User: The target is a transcriptional regulator-related protein from Shewanella.

Target sequence: MNAGVHSPVEHHPLGQGEMGHNPFIVAASAPIEKLMALYQQLGAHNLSLLDEVYADTVVFCDPMHRIEGLGPLKDYFANLYQNVSSIDFVFHRVMDDGKQAMLVWTMTFAHPKLAGGKPISVDGVSQIGYGDKVDFHRDYFDVGAMLYEHIPGLGALVRLVKNRAGK

Starting binder: SNLWWQETAQILGAAITGTVTALIILVADAPDKQDVLDEVEDDLDQIDEWVDKNVPPSAVPAKRHLKDVLAEQRRAVAEARRQ

The predicted pose of the binder on its target:
């Protein structure tokens, strides 16, 4: 299984100048930096790394799943990495207020039964809640871009709905 | 692998059901209704072929679920043609 190396995400601290500092400058916190670093190295062989980032009580969601607890989360990632031939994340933007973060990313993965095994790229956003560790993680992404559009016939049905409903 | 197919079959089944249902509603009074329903049937046939080729034999419940959904949606299209 291929775990790609990605460019580091740049911080964009709020306002700073020679004449004075904005006391509310927000930069990515240690838990968020660890989270991003995790996703740049995670694979089937090192799932124990989740312990360093996620609280035991984490709630993890995406459009298709809701997972409660670190044990079930490890099972989820174990299943994921068994079924994809590669998966990589590139983080484009981080917004972090000290309690929550929003991470803007592109995930590129390959599955032998989708798109003939060619890489599929999906843009997404993660909503993160944290204290010392991440206790809430919700991914937002287009399931059609990830799955439906790569199945002959089903992509056409989705397009027909969009064309009719969009009028 | 079987867990992935179980989850994927549920997700795909919901998408098939949802899109066909939406299309039947959207075209109920449209002059091109029968043309759209013809296209829906062709698309269901393509999905059926993909399921046969790509869902592994070890994923028997997932494959059965998708086949059941496809049969149900073919019946829904046939009913919509009569209305």
């Amino acid at each position: 299984m291929n775990a790609g190396v990605h460019s580091p995400v740049e911080h964009h601290p709020l306002g700073q100048g020679e004449m004075g500092h904005n006391p509310f400058i927000v930069a990515a916190s240690a838990p968020i930096e660890k989270l991003m670093a995790l996703y740049q190295q995670l694979g089937a062989h090192n799932l124990s790394l989740l312990d360093e980032v996620y609280a035991d009580t984490v709630v993890f969601c995406d459009p298709m799943h809701r997972i409660e607890g670190l044990g079930p989360l490890k099972d989820y990632f174990a299943n994921l990495y068994q079924n994809v031939s590669s998966i990589d994340f590139v983080f484009h933007r981080v917004m972090d207020d000290g309690k929550q973060a929003m991470l803007v990313w592109t995930m590129t993965f390959a599955h032998p039964k989708l798109a003939g095994g060619k890489p599929i790229s999906v843009d997404g956003v993660s909503q993160i809640g944290y204290g010392d560790k991440v206790d809430f993680h919700r991914d937002y992404f287009d399931v059609g871009a990830m799955l439906y559009e790569h199945i002959p016939g089903l992509g056409a049905l989705v397009r027909l709905v969009k064309n009719r409903a969009g009028k | 692998s079987n867990l992935w197919w179980q989850e994927t079959a549920q997700i795909l089944g919901a998408a098939i059901t949802g899109t066909v249902t939406a299309l039947i509603i959207l075209v109920a009074d449209a002059p091109d209704k029968q043309d759209v329903l013809d296209e829906v049937e062709d698309d269901l046939d393509q999905i059926d072929e993909w399921v046969d080729k790509n869902v592994p034999p070890s994923a028997v419940p997932a494959k059965r679920h998708l086949k059941d959904v496809l049969a149900e949606q073919r019946r829904a299209v046939a009913e919509a043609r009569r209305q």

All structures and outcomes here are computed predictions, and no binding has been measured.

Does mutating the binder's alanine 15 to aspartate and isoleucine 47 to asparagine improve complementarity with the target?

Reply: No, predicted binding worsens sharply, and no reliable complex forms. Ala15 originally rests against the target's Tyr148 and Leu154, and Ile47 against its Gly153 and Leu154. Polar groups are probably costly to bury on this greasy patch, though either mutation could be responsible.

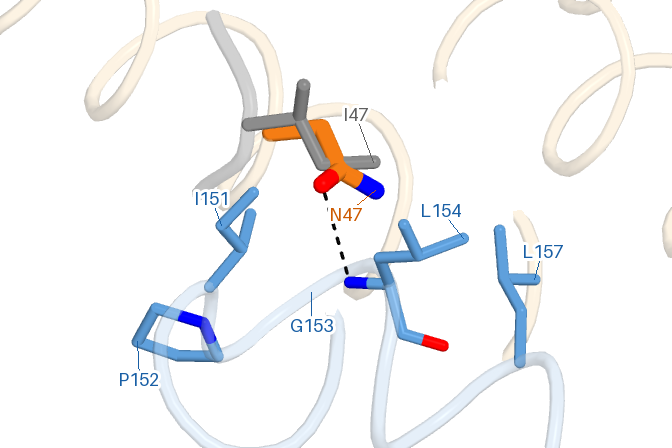
Binder isoleucine 47 to asparagine near target Gly153 and Leu154, with the old side chain gray, the new one orange and target residues blue. Here and below, any dashes link polar atoms that lie close in one sampled model; the description keeps to bonds found in a majority of the models.

User: Is glutamine 46 to leucine with tryptophan 50 to tyrosine an upgrade?

Reply: Yes, a predicted upgrade, and it becomes the working design. Leu46 lies against the target's Gly153, as glutamine did. Tyr50 keeps tryptophan's packing on the target's Ile151 and Pro152 and adds a hydrogen bond to the backbone of its Lys113. That bond may help, but the mutations' effects cannot be separated.

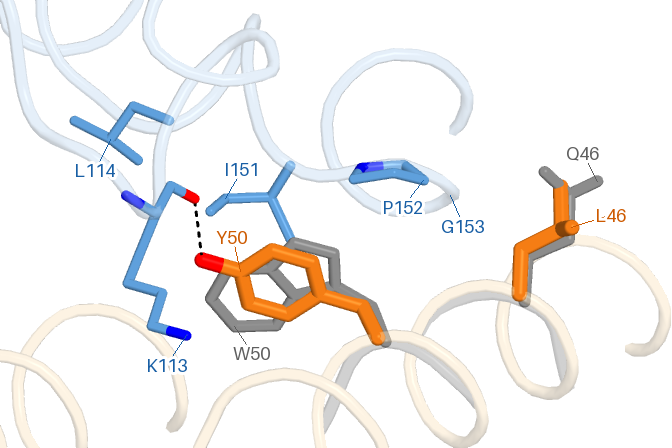
Tryptophan 50 to tyrosine and glutamine 46 to leucine, with target Lys113, Ile151, Pro152 and Gly153.

User: How do leucine 23 to isoleucine and alanine 30 to glutamate affect binding strength?

Reply: Predicted strength is essentially unaffected, so neither is kept. Ile23 retains contact with the target's Leu160 and Val161 and also reaches its Leu157. Glu30, like alanine, only grazes the target's Arg164, making no salt bridge.

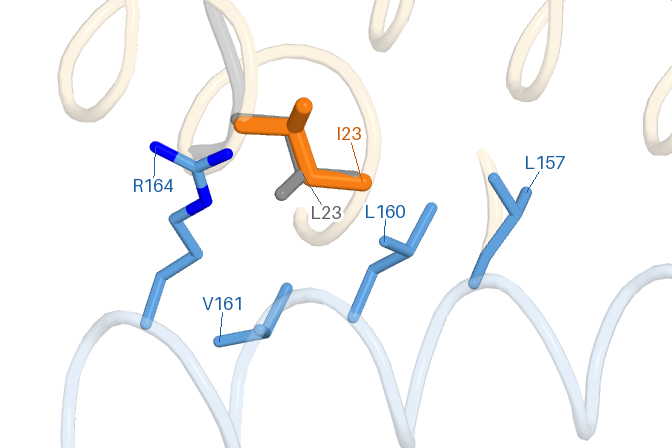
Leucine 23 to isoleucine, with target Leu157, Leu160 and Val161.

User: Do valine 40 to phenylalanine and isoleucine 47 to tryptophan favor binding or disfavor it?

Reply: They strongly disfavor it in the prediction, leaving no dependable pose. In the working design, Val40 meets the target's Leu157, and Ile47 its Gly153 and Leu154. Large rings may not fit against this target helix.

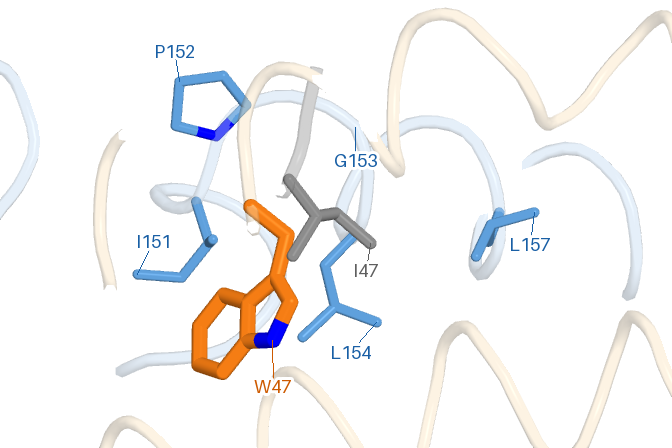
Isoleucine 47 to tryptophan near target Gly153 and Leu154, with the variant overlaid on the earlier pose.

User: Evaluate leucine 12 to glutamine with valine 27 to isoleucine: better, worse or equivalent?

Reply: A much worse predicted binder, with no settled placement. Leu12 normally nestles among the target's Leu147, Tyr148 and Ile151, while Val27 just brushes its Arg164. Putting an amide into that hydrophobic cluster seems the likelier problem.

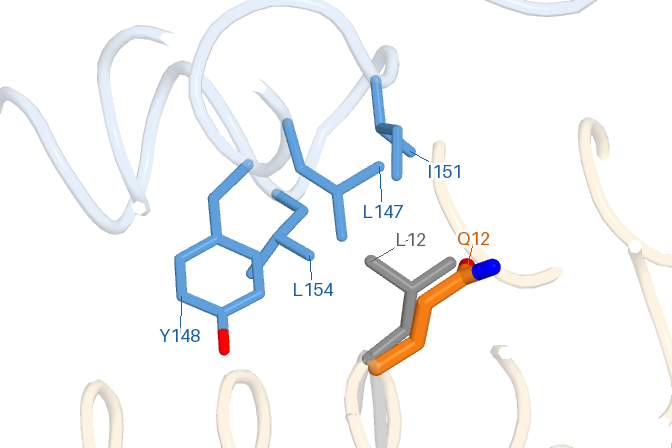
Leucine 12 to glutamine, with target Leu147, Tyr148 and Ile151.

User: Do leucine 26 to serine and asparagine 54 to phenylalanine improve the fit?

Reply: No, modelled binding worsens. Ser26 trades packing against the target's Arg164 for a hydrogen bond to it, and the binder's Ala22 loses contact with target Val161. Phe54 stays against the target's Lys113. The new bond may not repay the lost packing, or phenylalanine may suit its site poorly.

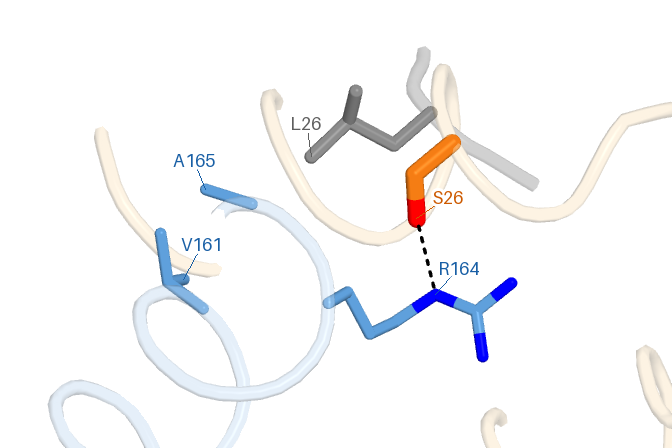
Leucine 26 to serine, with target Val161, Arg164 and Ala165.

User: Is valine 36 to leucine with glutamate 39 to aspartate an upgrade?

Reply: No, more of a predicted sidegrade, and it is not adopted. Leu36 skims the target's Leu160 and Arg164, where valine skimmed only the arginine. The shorter Asp39 loosens glutamate's contact with that same leucine. These small shifts may be unimportant or may cancel.

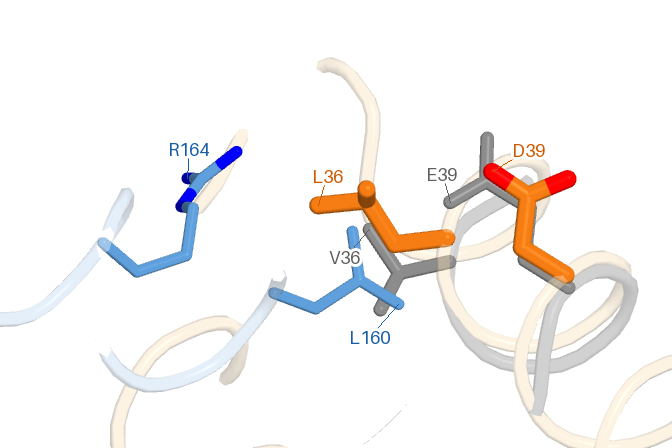
Valine 36 to leucine and glutamate 39 to aspartate, with target Leu160 and Arg164.

User: What is the impact of aspartate 32 to tyrosine and asparagine 54 to isoleucine?

Reply: Predicted binding strength falls steeply, and the pose becomes uncertain. Asp32, in a binder loop, forms a salt bridge with the target's Arg164 that neutral tyrosine cannot replace. That loss is a plausible cause, although replacing Asn54 beside the target's Lys113 could also contribute.

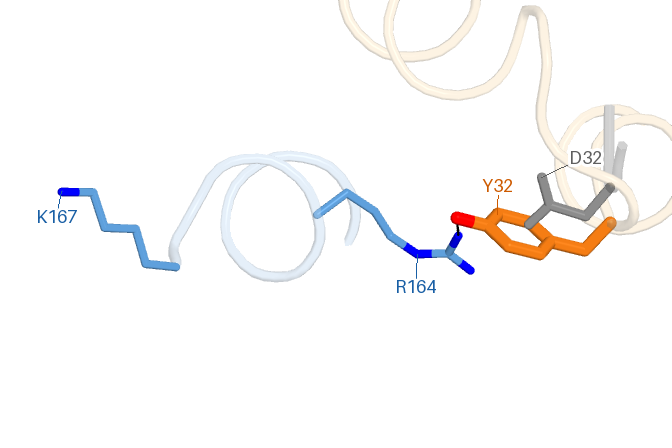
Aspartate 32 to tyrosine, with target Arg164 and Lys167.

User: Do aspartate 43 to tryptophan and isoleucine 47 to valine favor binding?

Reply: They heavily disfavor predicted binding, with no convincing complex. Both original residues lie over the target's Gly153, with Asp43 also touching its Leu157 and Ile47 its Leu154. Glycine lets helices approach closely, so tryptophan may crowd the site, while valine may leave a gap.

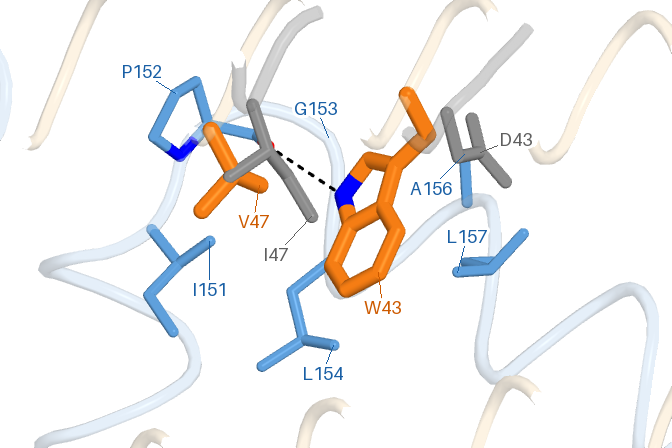
Aspartate 43 to tryptophan and isoleucine 47 to valine, with target Gly153, Leu154 and Leu157.

User: Is the variant with leucine 12 to valine and threonine 19 to leucine better, worse or equivalent?

Reply: Far worse, as modelled. Val12 gives up the target's Leu147, Tyr148 and Ile151 and meets its Leu154 instead. Leu19 keeps threonine's target partners, Leu157, Val158 and Val161, but the binder's Ala15 and Ala22 lose contact with target Leu154 and Val161, respectively. The binder's first helix appears less well seated.

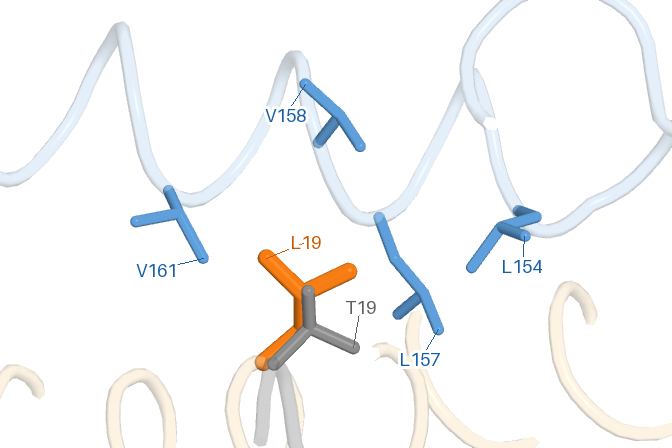
Threonine 19 to leucine, with target Leu157, Val158 and Val161.

User: Do tryptophan 4 to phenylalanine and glutamate 39 to glutamine improve complementarity?

Reply: No, computed binding worsens. Phe4 still touches the target's Asn83 and His111, and Gln39 still touches its Leu160, so the contacts do not explain the decline.

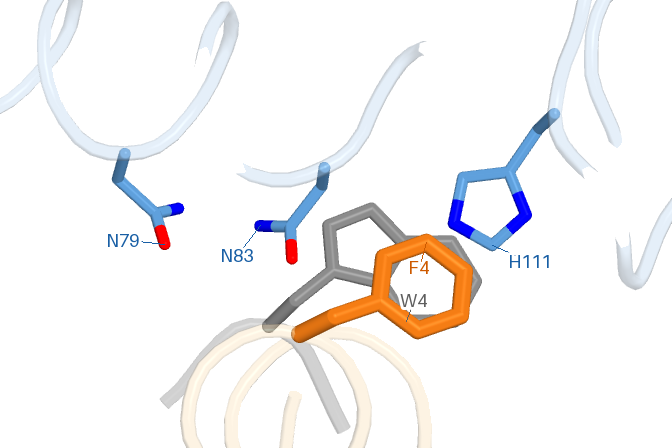
Tryptophan 4 to phenylalanine, with target Asn83 and His111.

User: Would leucine 26 to asparagine with leucine 46 to alanine be an upgrade?

Reply: No, it is predicted to be a sidegrade, so the working design stands. Asn26 keeps the packing on the target's Arg164 and adds a hydrogen bond, although the binder's Ala22 loses target Val161. Ala46 only brushes the target's Pro152 and Gly153. Either both leucines are dispensable, or a gain offsets a loss.

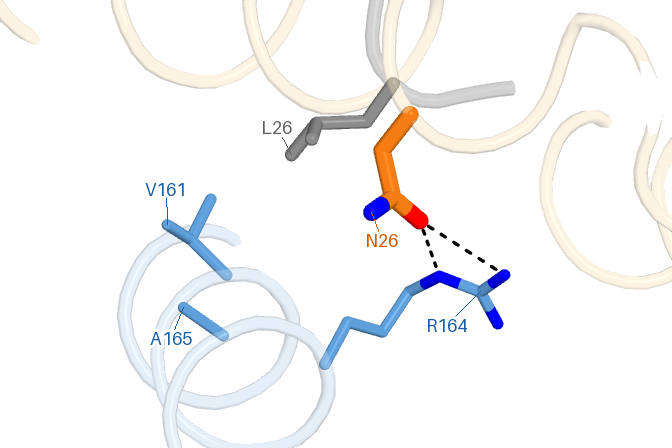
Leucine 26 to asparagine, with target Val161, Arg164 and Ala165.

User: How do glutamate 7 to serine and leucine 44 to arginine affect binding strength?

Reply: It drops sharply in the prediction, and no trustworthy pose remains. In the working design, Glu7 only grazes the target's His65 and Asn79, and Leu44 its Leu157. Such light contacts explain little, though a charge at 44 might disturb the binder's own helix packing.

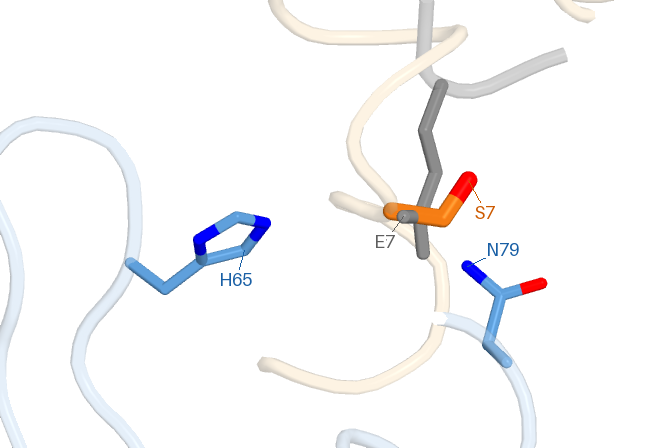
Glutamate 7 to serine, with target His65 and Asn79.

User: Do threonine 8 to arginine and leucine 23 to serine favor or disfavor binding?

Reply: The prediction disfavors them. Arg8 remains in slight contact with the target's Leu147 and now skims its Met64 and His65. Ser23 loses leucine's firm packing on the target's Leu160 and Val161. Binder Leu26 and Val36 pick up packing there, but perhaps too little to compensate.

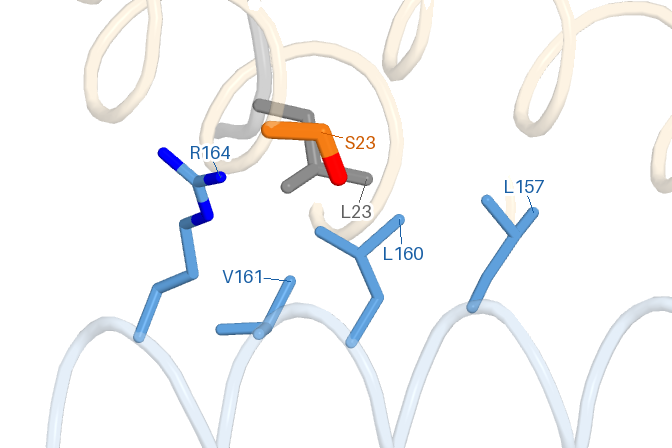
Leucine 23 to serine, with target Leu157, Leu160 and Val161.

User: Evaluate leucine 26 to methionine with valine 40 to alanine.

Reply: A far worse predicted binder, lacking a reliable pose. Leu26 normally leans on the target's Arg164, and Val40 on its Leu157. Since position 26 accepted asparagine in another variant, I suspect a cavity left by alanine, but this remains an inference.

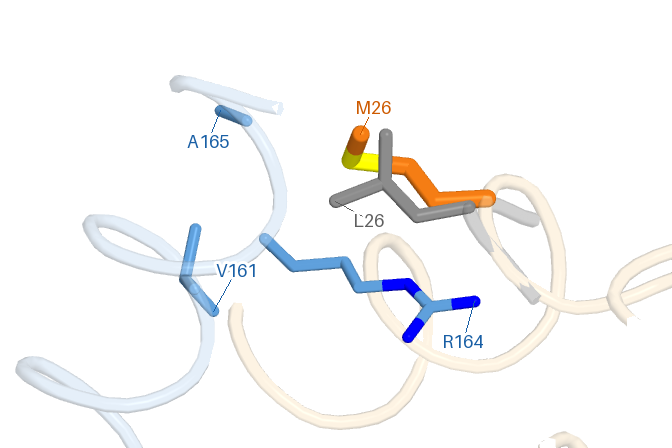
Leucine 26 to methionine near target Val161 and Arg164, with the variant overlaid on the earlier pose.

User: Do leucine 3 to asparagine and asparagine 54 to aspartate improve the interface?

Reply: No, predicted binding worsens greatly. Leu3 rests on the target's Asn79, whereas Asn3 finds no consistent partner. Asp54 still touches the target's Lys113 but forms no salt bridge, so it may carry the cost of a charge without the reward.

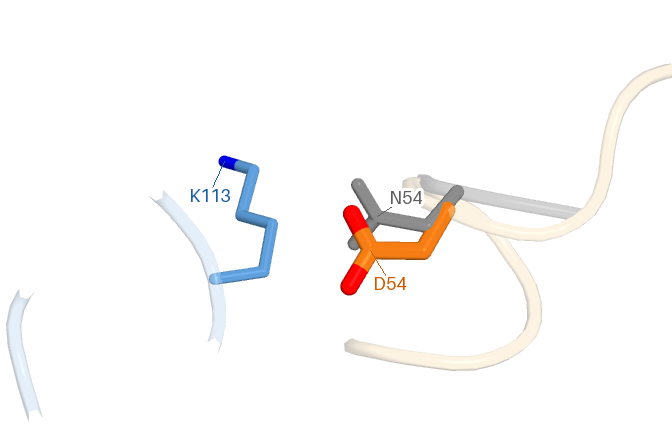
Asparagine 54 to aspartate beside target Lys113, with the old binder overlaid on the new pose.

User: Is threonine 19 to tyrosine with leucine 44 to isoleucine an upgrade?

Reply: No, a large predicted downgrade, with no well-defined complex. Thr19 sits among the target's Leu157, Val158 and Val161, where tyrosine may be too long. Leu44 hardly touches the target, but a branched isoleucine could alter the binder's own packing.

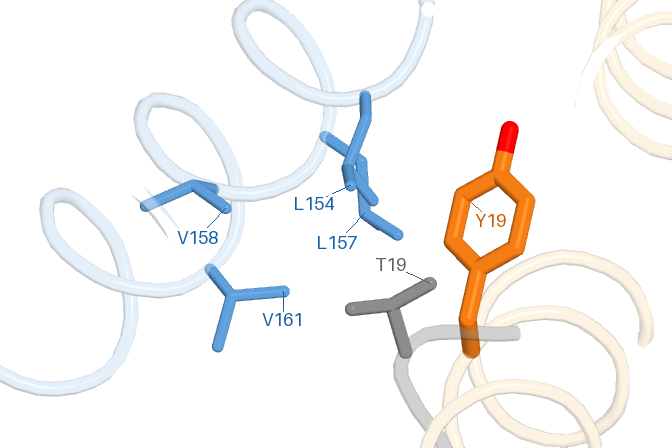
Threonine 19 to tyrosine, with target Leu157, Val158 and Val161.

User: What is the impact of threonine 19 to histidine and glutamate 39 to glutamine?

Reply: Predicted binding strength increases, and both enter the working design. His19 keeps the target's Leu157, Val158 and Val161 and also reaches its Tyr148, perhaps because a compact ring fits this space. Gln39 stays on the target's Leu160. It also appeared in a poorer variant, which points toward histidine without isolating its effect.

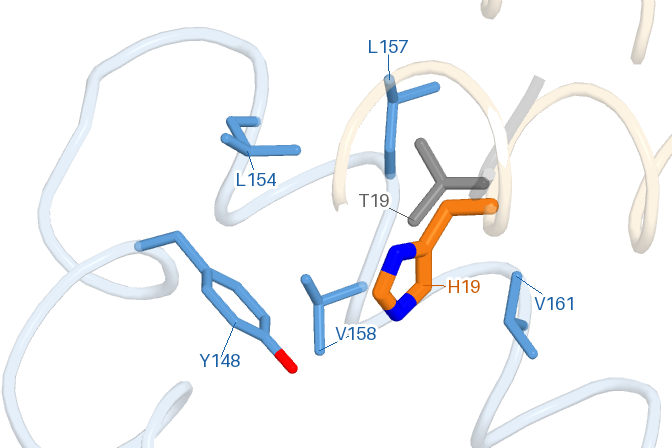
Threonine 19 to histidine, with target Tyr148, Leu157, Val158 and Val161.

User: Which design is best overall, and what does this target want?

Reply: That last variant is predicted best, with a confidently modelled interface. It carries threonine 19 to histidine, glutamate 39 to glutamine, glutamine 46 to leucine and tryptophan 50 to tyrosine.

Final binder: SNLWWQETAQILGAAITGHVTALIILVADAPDKQDVLDQVEDDLDLIDEYVDKNVPPSAVPAKRHLKDVLAEQRRAVAEARRQ

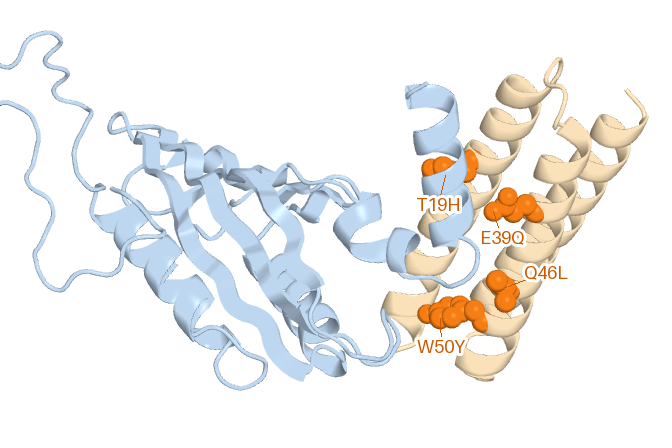
The final complex, with the target pale blue, the binder pale orange and side chains that differ from the start as orange spheres.

The predictions favor two binder helices fitted closely against the target's hydrophobic stretch from Leu147 to Val161. On the first, they favor nonpolar Leu12, small Ala15, the compact ring of His19, and leucine or isoleucine at 23. On the second, they favor medium-sized aliphatic Val40 and Ile47, modest Asp43 over target Gly153, and Tyr50 bonding to the target's Lys113 backbone.

Around this core, the better predicted designs keep the binder's Asp32 paired with target Arg164, along with Leu3, Trp4, Glu7, Leu44 and Asn54. Binder positions 30, 36, 39 and 46 appear more forgiving.

The predictions argue against polar replacements at 12, 15, 23 or 47, large rings at 40, 43 or 47, and shorter side chains at 12, 40 or 47. Because every variant pairs mutations, each of these preferences is an inference.